# Side-chain substitutions in a minibinder against a cupin domain

Our target was a cupin type-2 domain-containing protein from Rhodobacterales.

Target sequence: MPKFTPETARTEQNTDGPCGAYEALLFSDSGGLTQFGAFVEILPPGSCSSIRHWHATEDEMIYVLAGEVTVHEGAARYTLSPGEAATFPAGVAEGHYLENAGGAPVRYLVIGTRGMADVVTYPDHDRIVRLTRDPETQDIVSREITTFDGTPAGSPYDPE

Starting minibinder sequence: MVLRFAIEDSGDEEILEVFVNLVKFKGKKYALIVPFSPDDPSVYFVIGLVVNGKEKLSLEEAVELVERYFAEKGISLRFLSA

The predicted pose of the binder on its target:
């Protein structure tokens, strides 16, 4: 399988997203891996990785490569330095997200498992997202979004 | 918490995993009941039940809540494990 570098991997970036700017080096996708995602995310100061959420079926972890990141996990708030990790096991309802509250960029490896289906809960936004994936490619093929009482709704990232 | 049940009324007894969590949003407390079937993702659905006055659910309370909800839908569950 081919070698990938930061210069050859597929990238994703956004300069004005709902959680701030970010860049991602999509190593697992570049190599055609389907059973999990593994990518390097780069957050400039002031950006967050996501809004607060947790997964029903997908394990998630991060490992810090450079800089410092703040982890919000339930009521807890703690920082990670290079060589330190945080894990977010599937089915644990401790909503989490990452924040760069410092003055320099942070770089970390994100790893997440991919199953045939998942339910993602956004506890601060009254949203639950149900998704399914193609069993061979693991691409998301359907996404249904509701409020906590089951009413169809828009993305948790949409304003209002 | 994750609860595991057998579905009693099937030709092949199926295992249902159910994630049960309390969340609070805008002054209301919800017991989110999220059934999961690893063999059939089309049965995934979300159930939000408003639960007033609760800060936490005990295992026994969560099991009873799930069993009652499904019994009202005509589905008998047998609790297996947490």
């Amino acid at each position: 399988m081919p070698k990938f570098t930061p210069e050859t991997a597929r990238t994703e970036q956004n300069t004005d997203g709902p959680c701030g700017a970010y860049e991602a080096l999509l190593f697992s996708d570049s190599g055609g891996l389907t059973q999990f995602g593994a990518f390097v995310e780069i957050l400039p100061p002031g950006s967050c990785s996501s809004i607060r959420h947790w997964h029903a079926t997908e394990d998630e972890m991060i490992y810090v490569l450079a800089g410092e990141v703040t982890v919000h996990e339930g009521a807890a708030r703690y920082t990670l330095s290079p060589g330190e990790a945080a894990t977010f096991p599937a089915g644990v309802a401790e909503g989490h997200y990452l924040e760069n509250a410092g003055g320099a960029p942070v770089r970390y490896l994100v790893i997440g498992t991919r199953g045939m289906a998942d339910v993602v809960t956004y506890p601060d936004h009254d949203r639950i997202v149900r998704l399914t994936r193609d069993p061979e490619t693991q691409d998301i093929v359907s996404r249904e979004i509701t409020t906590f009482d089951g009413t169809p709704a828009g993305s948790p990232y949409d304003p209002e | 918490m994750v609860l595991r049940f057998a579905i009693e009324d099937s030709g092949d007894e199926e295992i249902l995993e159910v994630f049960v969590n309390l969340v609070k949003f805008k002054g209301k407390k919800y017991a989110l009941i999220v059934p999961f079937s690893p063999d059939d993702p089309s049965v995934y659905f979300v159930i939000g039940l408003v639960v007033n006055g609760k800060e936490k659910l005990s295992l026994e309370e969560a099991v009873e809540l799930v069993e009652r909800y499904f019994a009202e839908k005509g589905i008998s569950l047998r609790f297996l494990s947490a």

All structures and binding effects here were computed, and it would take experiments to confirm them.

## F45Y

Our model estimated that F45Y diminished binding. On the binder's fourth strand, F45 had only grazed target R130, yet with one added hydroxyl the candidate could not be placed reliably on the target. So light a contact did not explain the loss. The starting design remained the current lead.

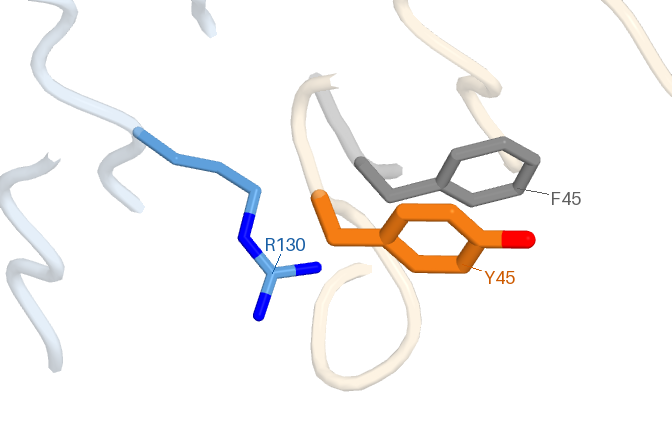
F45Y beside target R130, with the old side chain in gray, the new one in orange and the target in blue. Here and below, any dashes link polar atoms that lie close in one sampled model; a bond that most other predictions lack is treated as absent in the text.

## E13S/N21F/L32V/A62V

Carrying E13S/N21F/L32V/A62V, the modelled complex appeared less stable than the current lead's. Binder N21, on strand 2, had rested against target W54 and A93, and binder L32, on strand 3, against target I128 and F148. The binder's loop residue E13 and helix residue A62 had no consistent partners. No dependable binding mode emerged, perhaps because of crowding at 21 or lost reach at 32, and none of the four substitutions was kept.

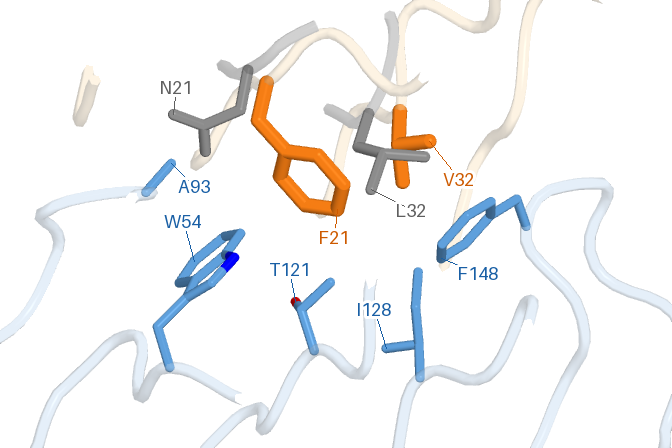
N21F and L32V with target W54, A93, T121, I128 and F148.

## V2R

It seemed from the prediction that the V2R variant bound more strongly than the current lead. On the binder's first strand, V2 had brushed target G91, whereas arginine made no lasting contact. A charged side chain may have suited an exposed position, but the contacts offered no explanation. This candidate became the current lead.

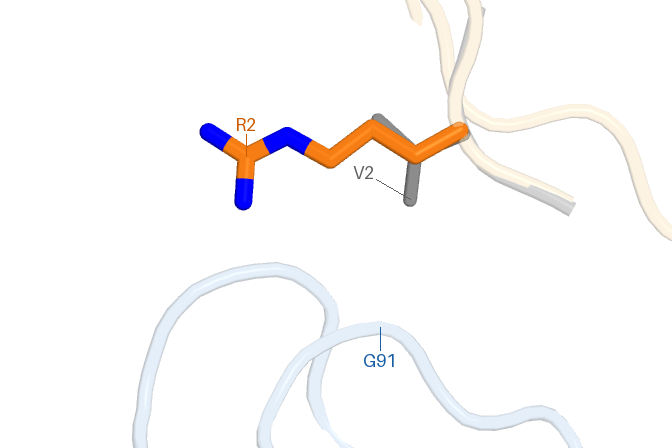
V2R shown with target G91.

## F19T/L22R/Y44P/G48L

My read on F19T/L22R/Y44P/G48L was a large loss in predicted affinity. On binder strand 2, F19 had covered target A56 and G91, while L22 had no regular partner. The binder's loop residue Y44 had lain against target T57, A117 and V119, with a backbone hydrogen bond to R130. On strand 4, binder G48 had formed a backbone-to-backbone hydrogen bond with target F148.

The model found no convincing arrangement for this candidate. Removing two aromatic rings could have cost much of the packing, although no single substitution could be blamed. The current lead stood.

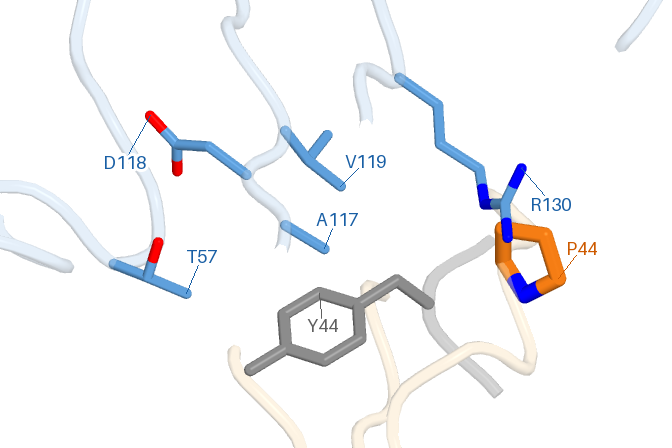
Y44P, laid onto the earlier design's pose, with target T57, A117, D118, V119 and R130.

## S58T

Our model estimated that S58T left binding about the same. Neither serine nor threonine in this binder loop engaged the target steadily, so the extra methyl group presumably had nothing to act on. It was not carried forward.

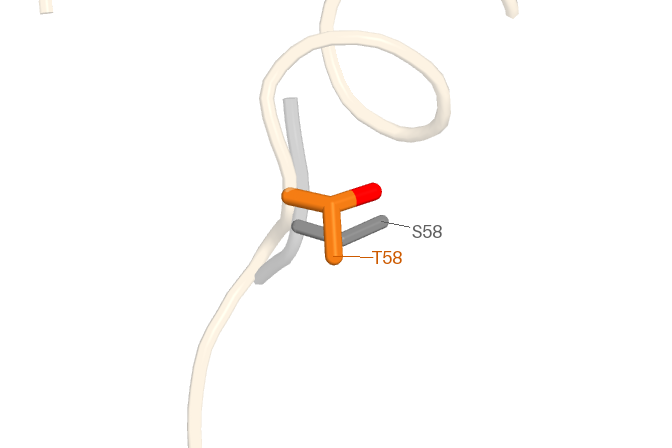
S58T, with no target residue near enough to be drawn.

## F19Y/L32F/Y44R/F45Y

With F19Y/L32F/Y44R/F45Y, the computed complex appeared far less stable than the current lead's. Binder F19 had met target A56 and G91, and binder L32 target F148. Arginine at binder position 44 put a charge where tyrosine had covered target T57, A117 and V119, a largely nonpolar patch. F45Y, near target R130, had already been unfavorable alone. Without a trustworthy pose, I could not say how the added bulk and polarity shared the cost. The candidate was dropped.

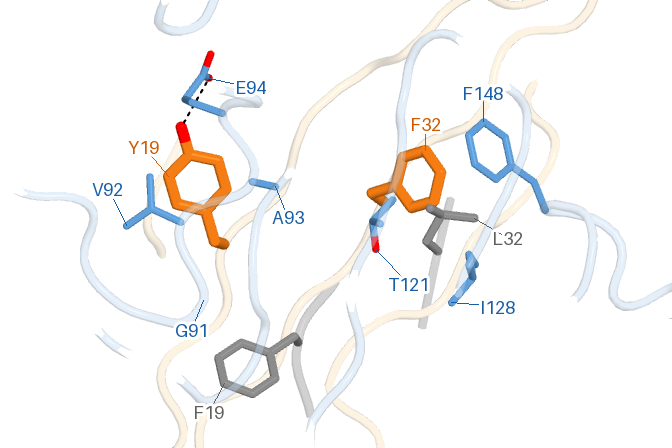
L32F and F19Y among target residues including G91, A93, I128 and F148.

## Y44I

The Y44I variant seemed, in the model, to bind more strongly than the current lead. Isoleucine in this binder loop gave up tyrosine's contact with target T57 but kept the packing on A117 and V119 and the backbone hydrogen bond to R130. A compact, branched hydrocarbon may have fitted that patch more comfortably than a long ring.

Elsewhere, binder Y30 gained contact with target D149, binder N21 left target W54, and binder G48 lost its backbone bond to target F148. Y44I joined V2R in the current lead.

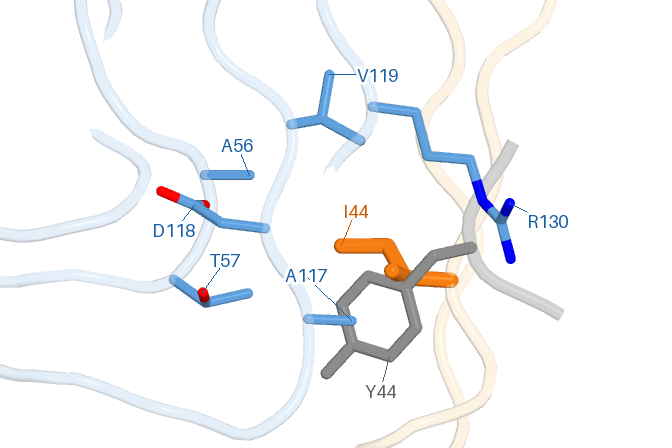
Y44I with target A56, T57, A117, D118, V119 and R130.

## F36W

I read F36W as a probable gain in predicted affinity. On binder strand 3, F36 had touched target T57 in the starting design but had no steady partner in the current lead. Tryptophan reached T57, and binder I44 now also packed against target R130. The larger ring plausibly spanned a gap that phenylalanine left open. F36W was carried forward.

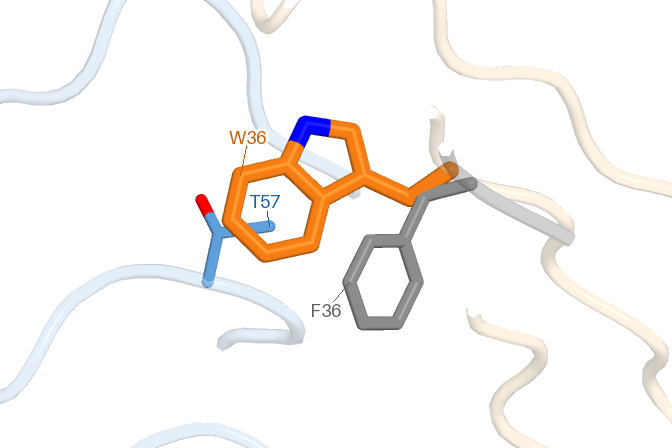
F36W beside target T57.

## F25I

Our model estimated that F25I sharply diminished binding. On binder strand 2, F25 had lain across target D124, H125, D126 and F148; with isoleucine, the binder could not be positioned with confidence. A flat ring can cover several neighbors at once, and a shorter, branched side chain probably could not. The current lead kept F25.

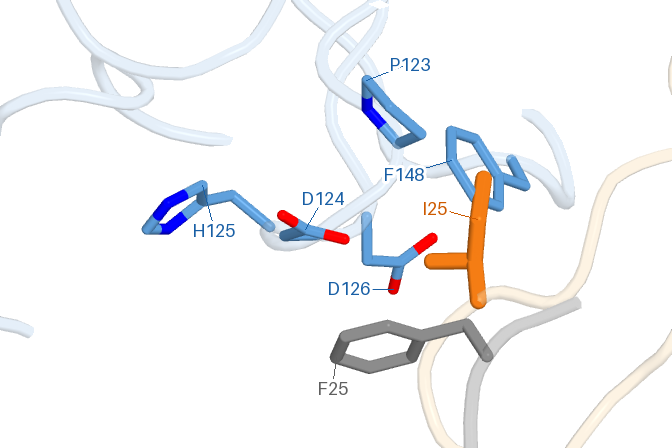
F25I, laid onto the earlier design's pose, with target P123, D124, H125, D126 and F148.

## F45V

Carrying F45V, the predicted complex appeared much less stable than the current lead's. Binder F45 had only skimmed target V119 and R130, while valine packed against I128 and R130. However, binder S42 lost target M116, and binder I44 lost target D118 and V119. Since tyrosine had also fared poorly here, I suspected that phenylalanine helped to seat the adjoining binder loop. F45 stayed.

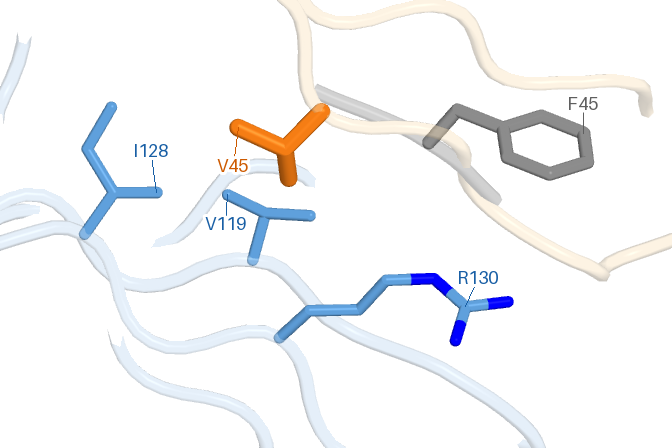
F45V with target V119, I128 and R130.

## I44Y

It seemed from the calculation that the I44Y variant bound far less strongly than the current lead. Binder I44 had contacted target A117, D118, V119 and R130, with a backbone hydrogen bond to R130. The restored tyrosine managed only a glancing touch on R130.

The direction agreed with the earlier comparison at this position, but the effect was larger. Binder W36 was now present, and two bulky rings may have been harder to accommodate. Isoleucine was retained.

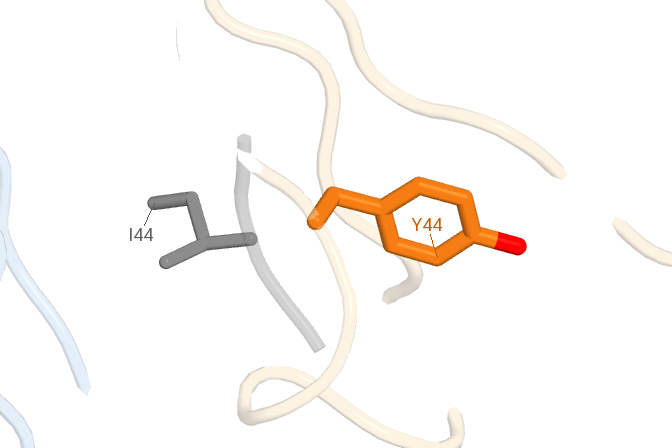
I44Y, with the old binder laid onto the new pose and no target residue close enough to be drawn.

## F25M

My read on F25M was a large drop in computed affinity. Methionine held on to target D126 and F148 but lost the ring's contacts with D124 and H125. Next door, binder K26 gained packing and a salt bridge with target D126, apparently without making up the difference. Together with F25I, this suggested that the site needed a broad ring as well as hydrophobicity. The current lead was unchanged.

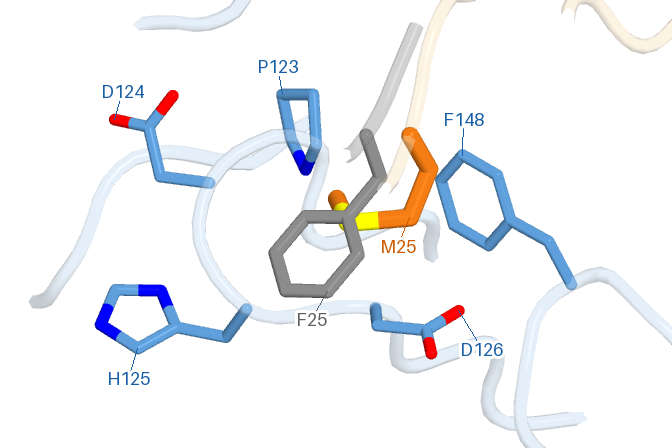
F25M with target P123, D124, H125, D126 and F148.

## F19M/L22Y/L32I/G48V

Our model estimated that F19M/L22Y/L32I/G48V boosted binding. Binder M19 kept target G91 but lost A56, and binder I32 kept target I128 but lost F148. Binder Y22 brushed target W54, where leucine had had no steady contact. Binder V48 lightly touched target I128 and F148, where glycine had grazed only F148.

Around them, binder N21 gained a hydrogen bond to the backbone of target G91, binder V23 met target P123, and binder K28 formed a salt bridge with target D149. Binder F25 and S42 lost target H125 and M116, respectively. The benefit may have come from a small resettling of the whole sheet, and no one substitution could take the credit. All four entered the current lead.

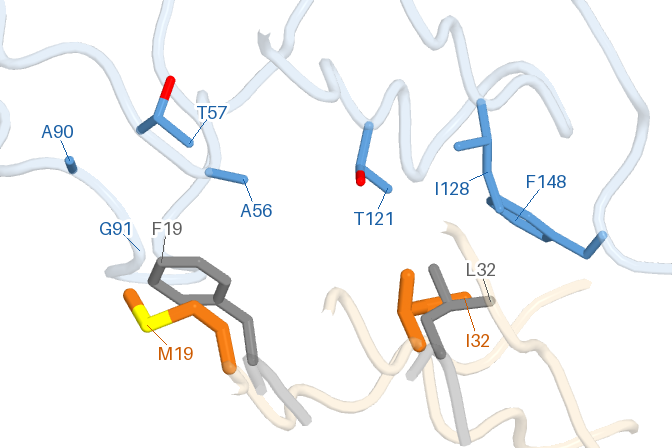
L32I and F19M among target residues including A56, G91, I128 and F148.

## I44P

With I44P, the modelled complex appeared less stable than the current lead's. Proline preserved the contact with target A117 and the backbone hydrogen bond to R130, but lost isoleucine's packing on D118, V119 and R130. Binder V46 also came away from target R130. Proline's short, constrained ring probably covered too little of the patch, and I44 stayed.

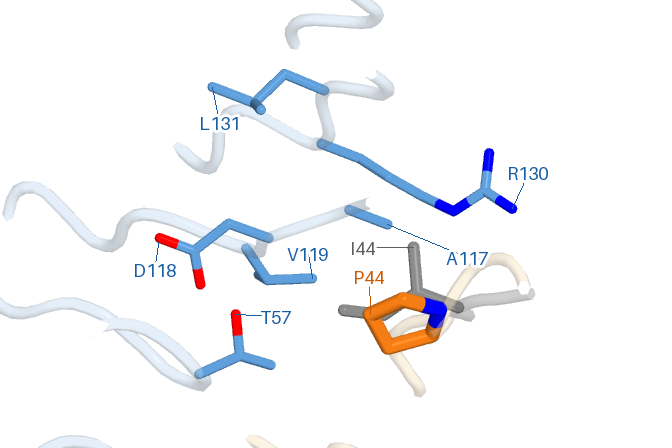
I44P with target residues including A117, D118, V119 and R130.

## V34R

The V34R variant seemed, by prediction, to bind much less strongly than the current lead. On binder strand 3, arginine touched the same target residues as valine, A56 and V119. Binder F25 regained target H125, but binder W36 lost target T57. Neither A56 nor V119 had a side chain able to offset a charge, so the likely cost was burying a long, charged group against them. Valine was kept.

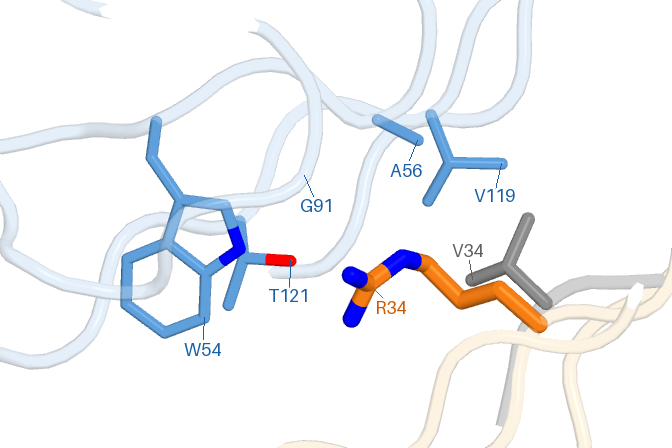
V34R with target W54, A56, G91, V119 and T121.

## F25A/Y30R/I44G/V46L

I read F25A/Y30R/I44G/V46L as a heavy loss in expected affinity. Binder F25 had covered target D124, D126 and F148, while binder Y30, on strand 3, had packed against target F148 and D149 and hydrogen-bonded to the latter. Binder I44 had spanned target A117 through V119 and R130, and binder V46, on strand 4, had met target V119, I128 and R130.

No reliable complex emerged. Stripping back positions 25 and 44 fitted the earlier losses there, but the effects of Y30R and V46L could not be separated out. The candidate was set aside.

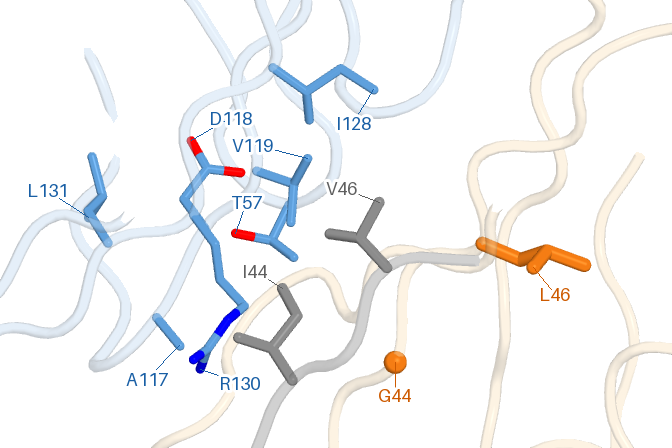
I44G and V46L, laid onto the earlier design's pose, with target residues including A117, V119, I128 and R130.

## V2R/F19M/L22Y/L32I/F36W/Y44I/G48V

The best design overall carried these seven substitutions. It ranked far above the start in the predictions, and its interface was modelled with confidence.

Final sequence: MRLRFAIEDSGDEEILEVMVNYVKFKGKKYAIIVPWSPDDPSVIFVIVLVVNGKEKLSLEEAVELVERYFAEKGISLRFLSA

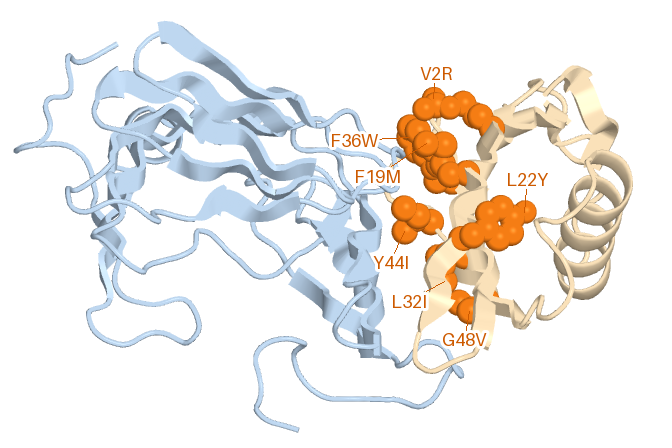
The whole final complex, with the target in pale blue, the binder in pale orange and side chains that differ from the start as orange spheres.

So what did this target want from a binder? The predictions favored a largely hydrophobic sheet face with an adjoining loop. The clearest preferences were phenylalanine at binder position 25, against target D124, D126 and F148; isoleucine at 44, against target A117 through V119 and R130; tryptophan at 36, reaching target T57; and a small nonpolar residue at 34, facing target A56 and V119.

Binder M19, V23, I32, P41 and V46 supplied further packing, while polar links ran from binder N21 to target G91 and from binder K28 and Y30 to target D149. None of those positions was tested alone. The model also preferred binder R2 and F45, despite little or no direct contact.

The changes to avoid, on these predictions, were trading the ring at binder position 25 for an aliphatic chain, placing arginine at 34, replacing I44 with tyrosine or proline, and replacing F45 with tyrosine or valine.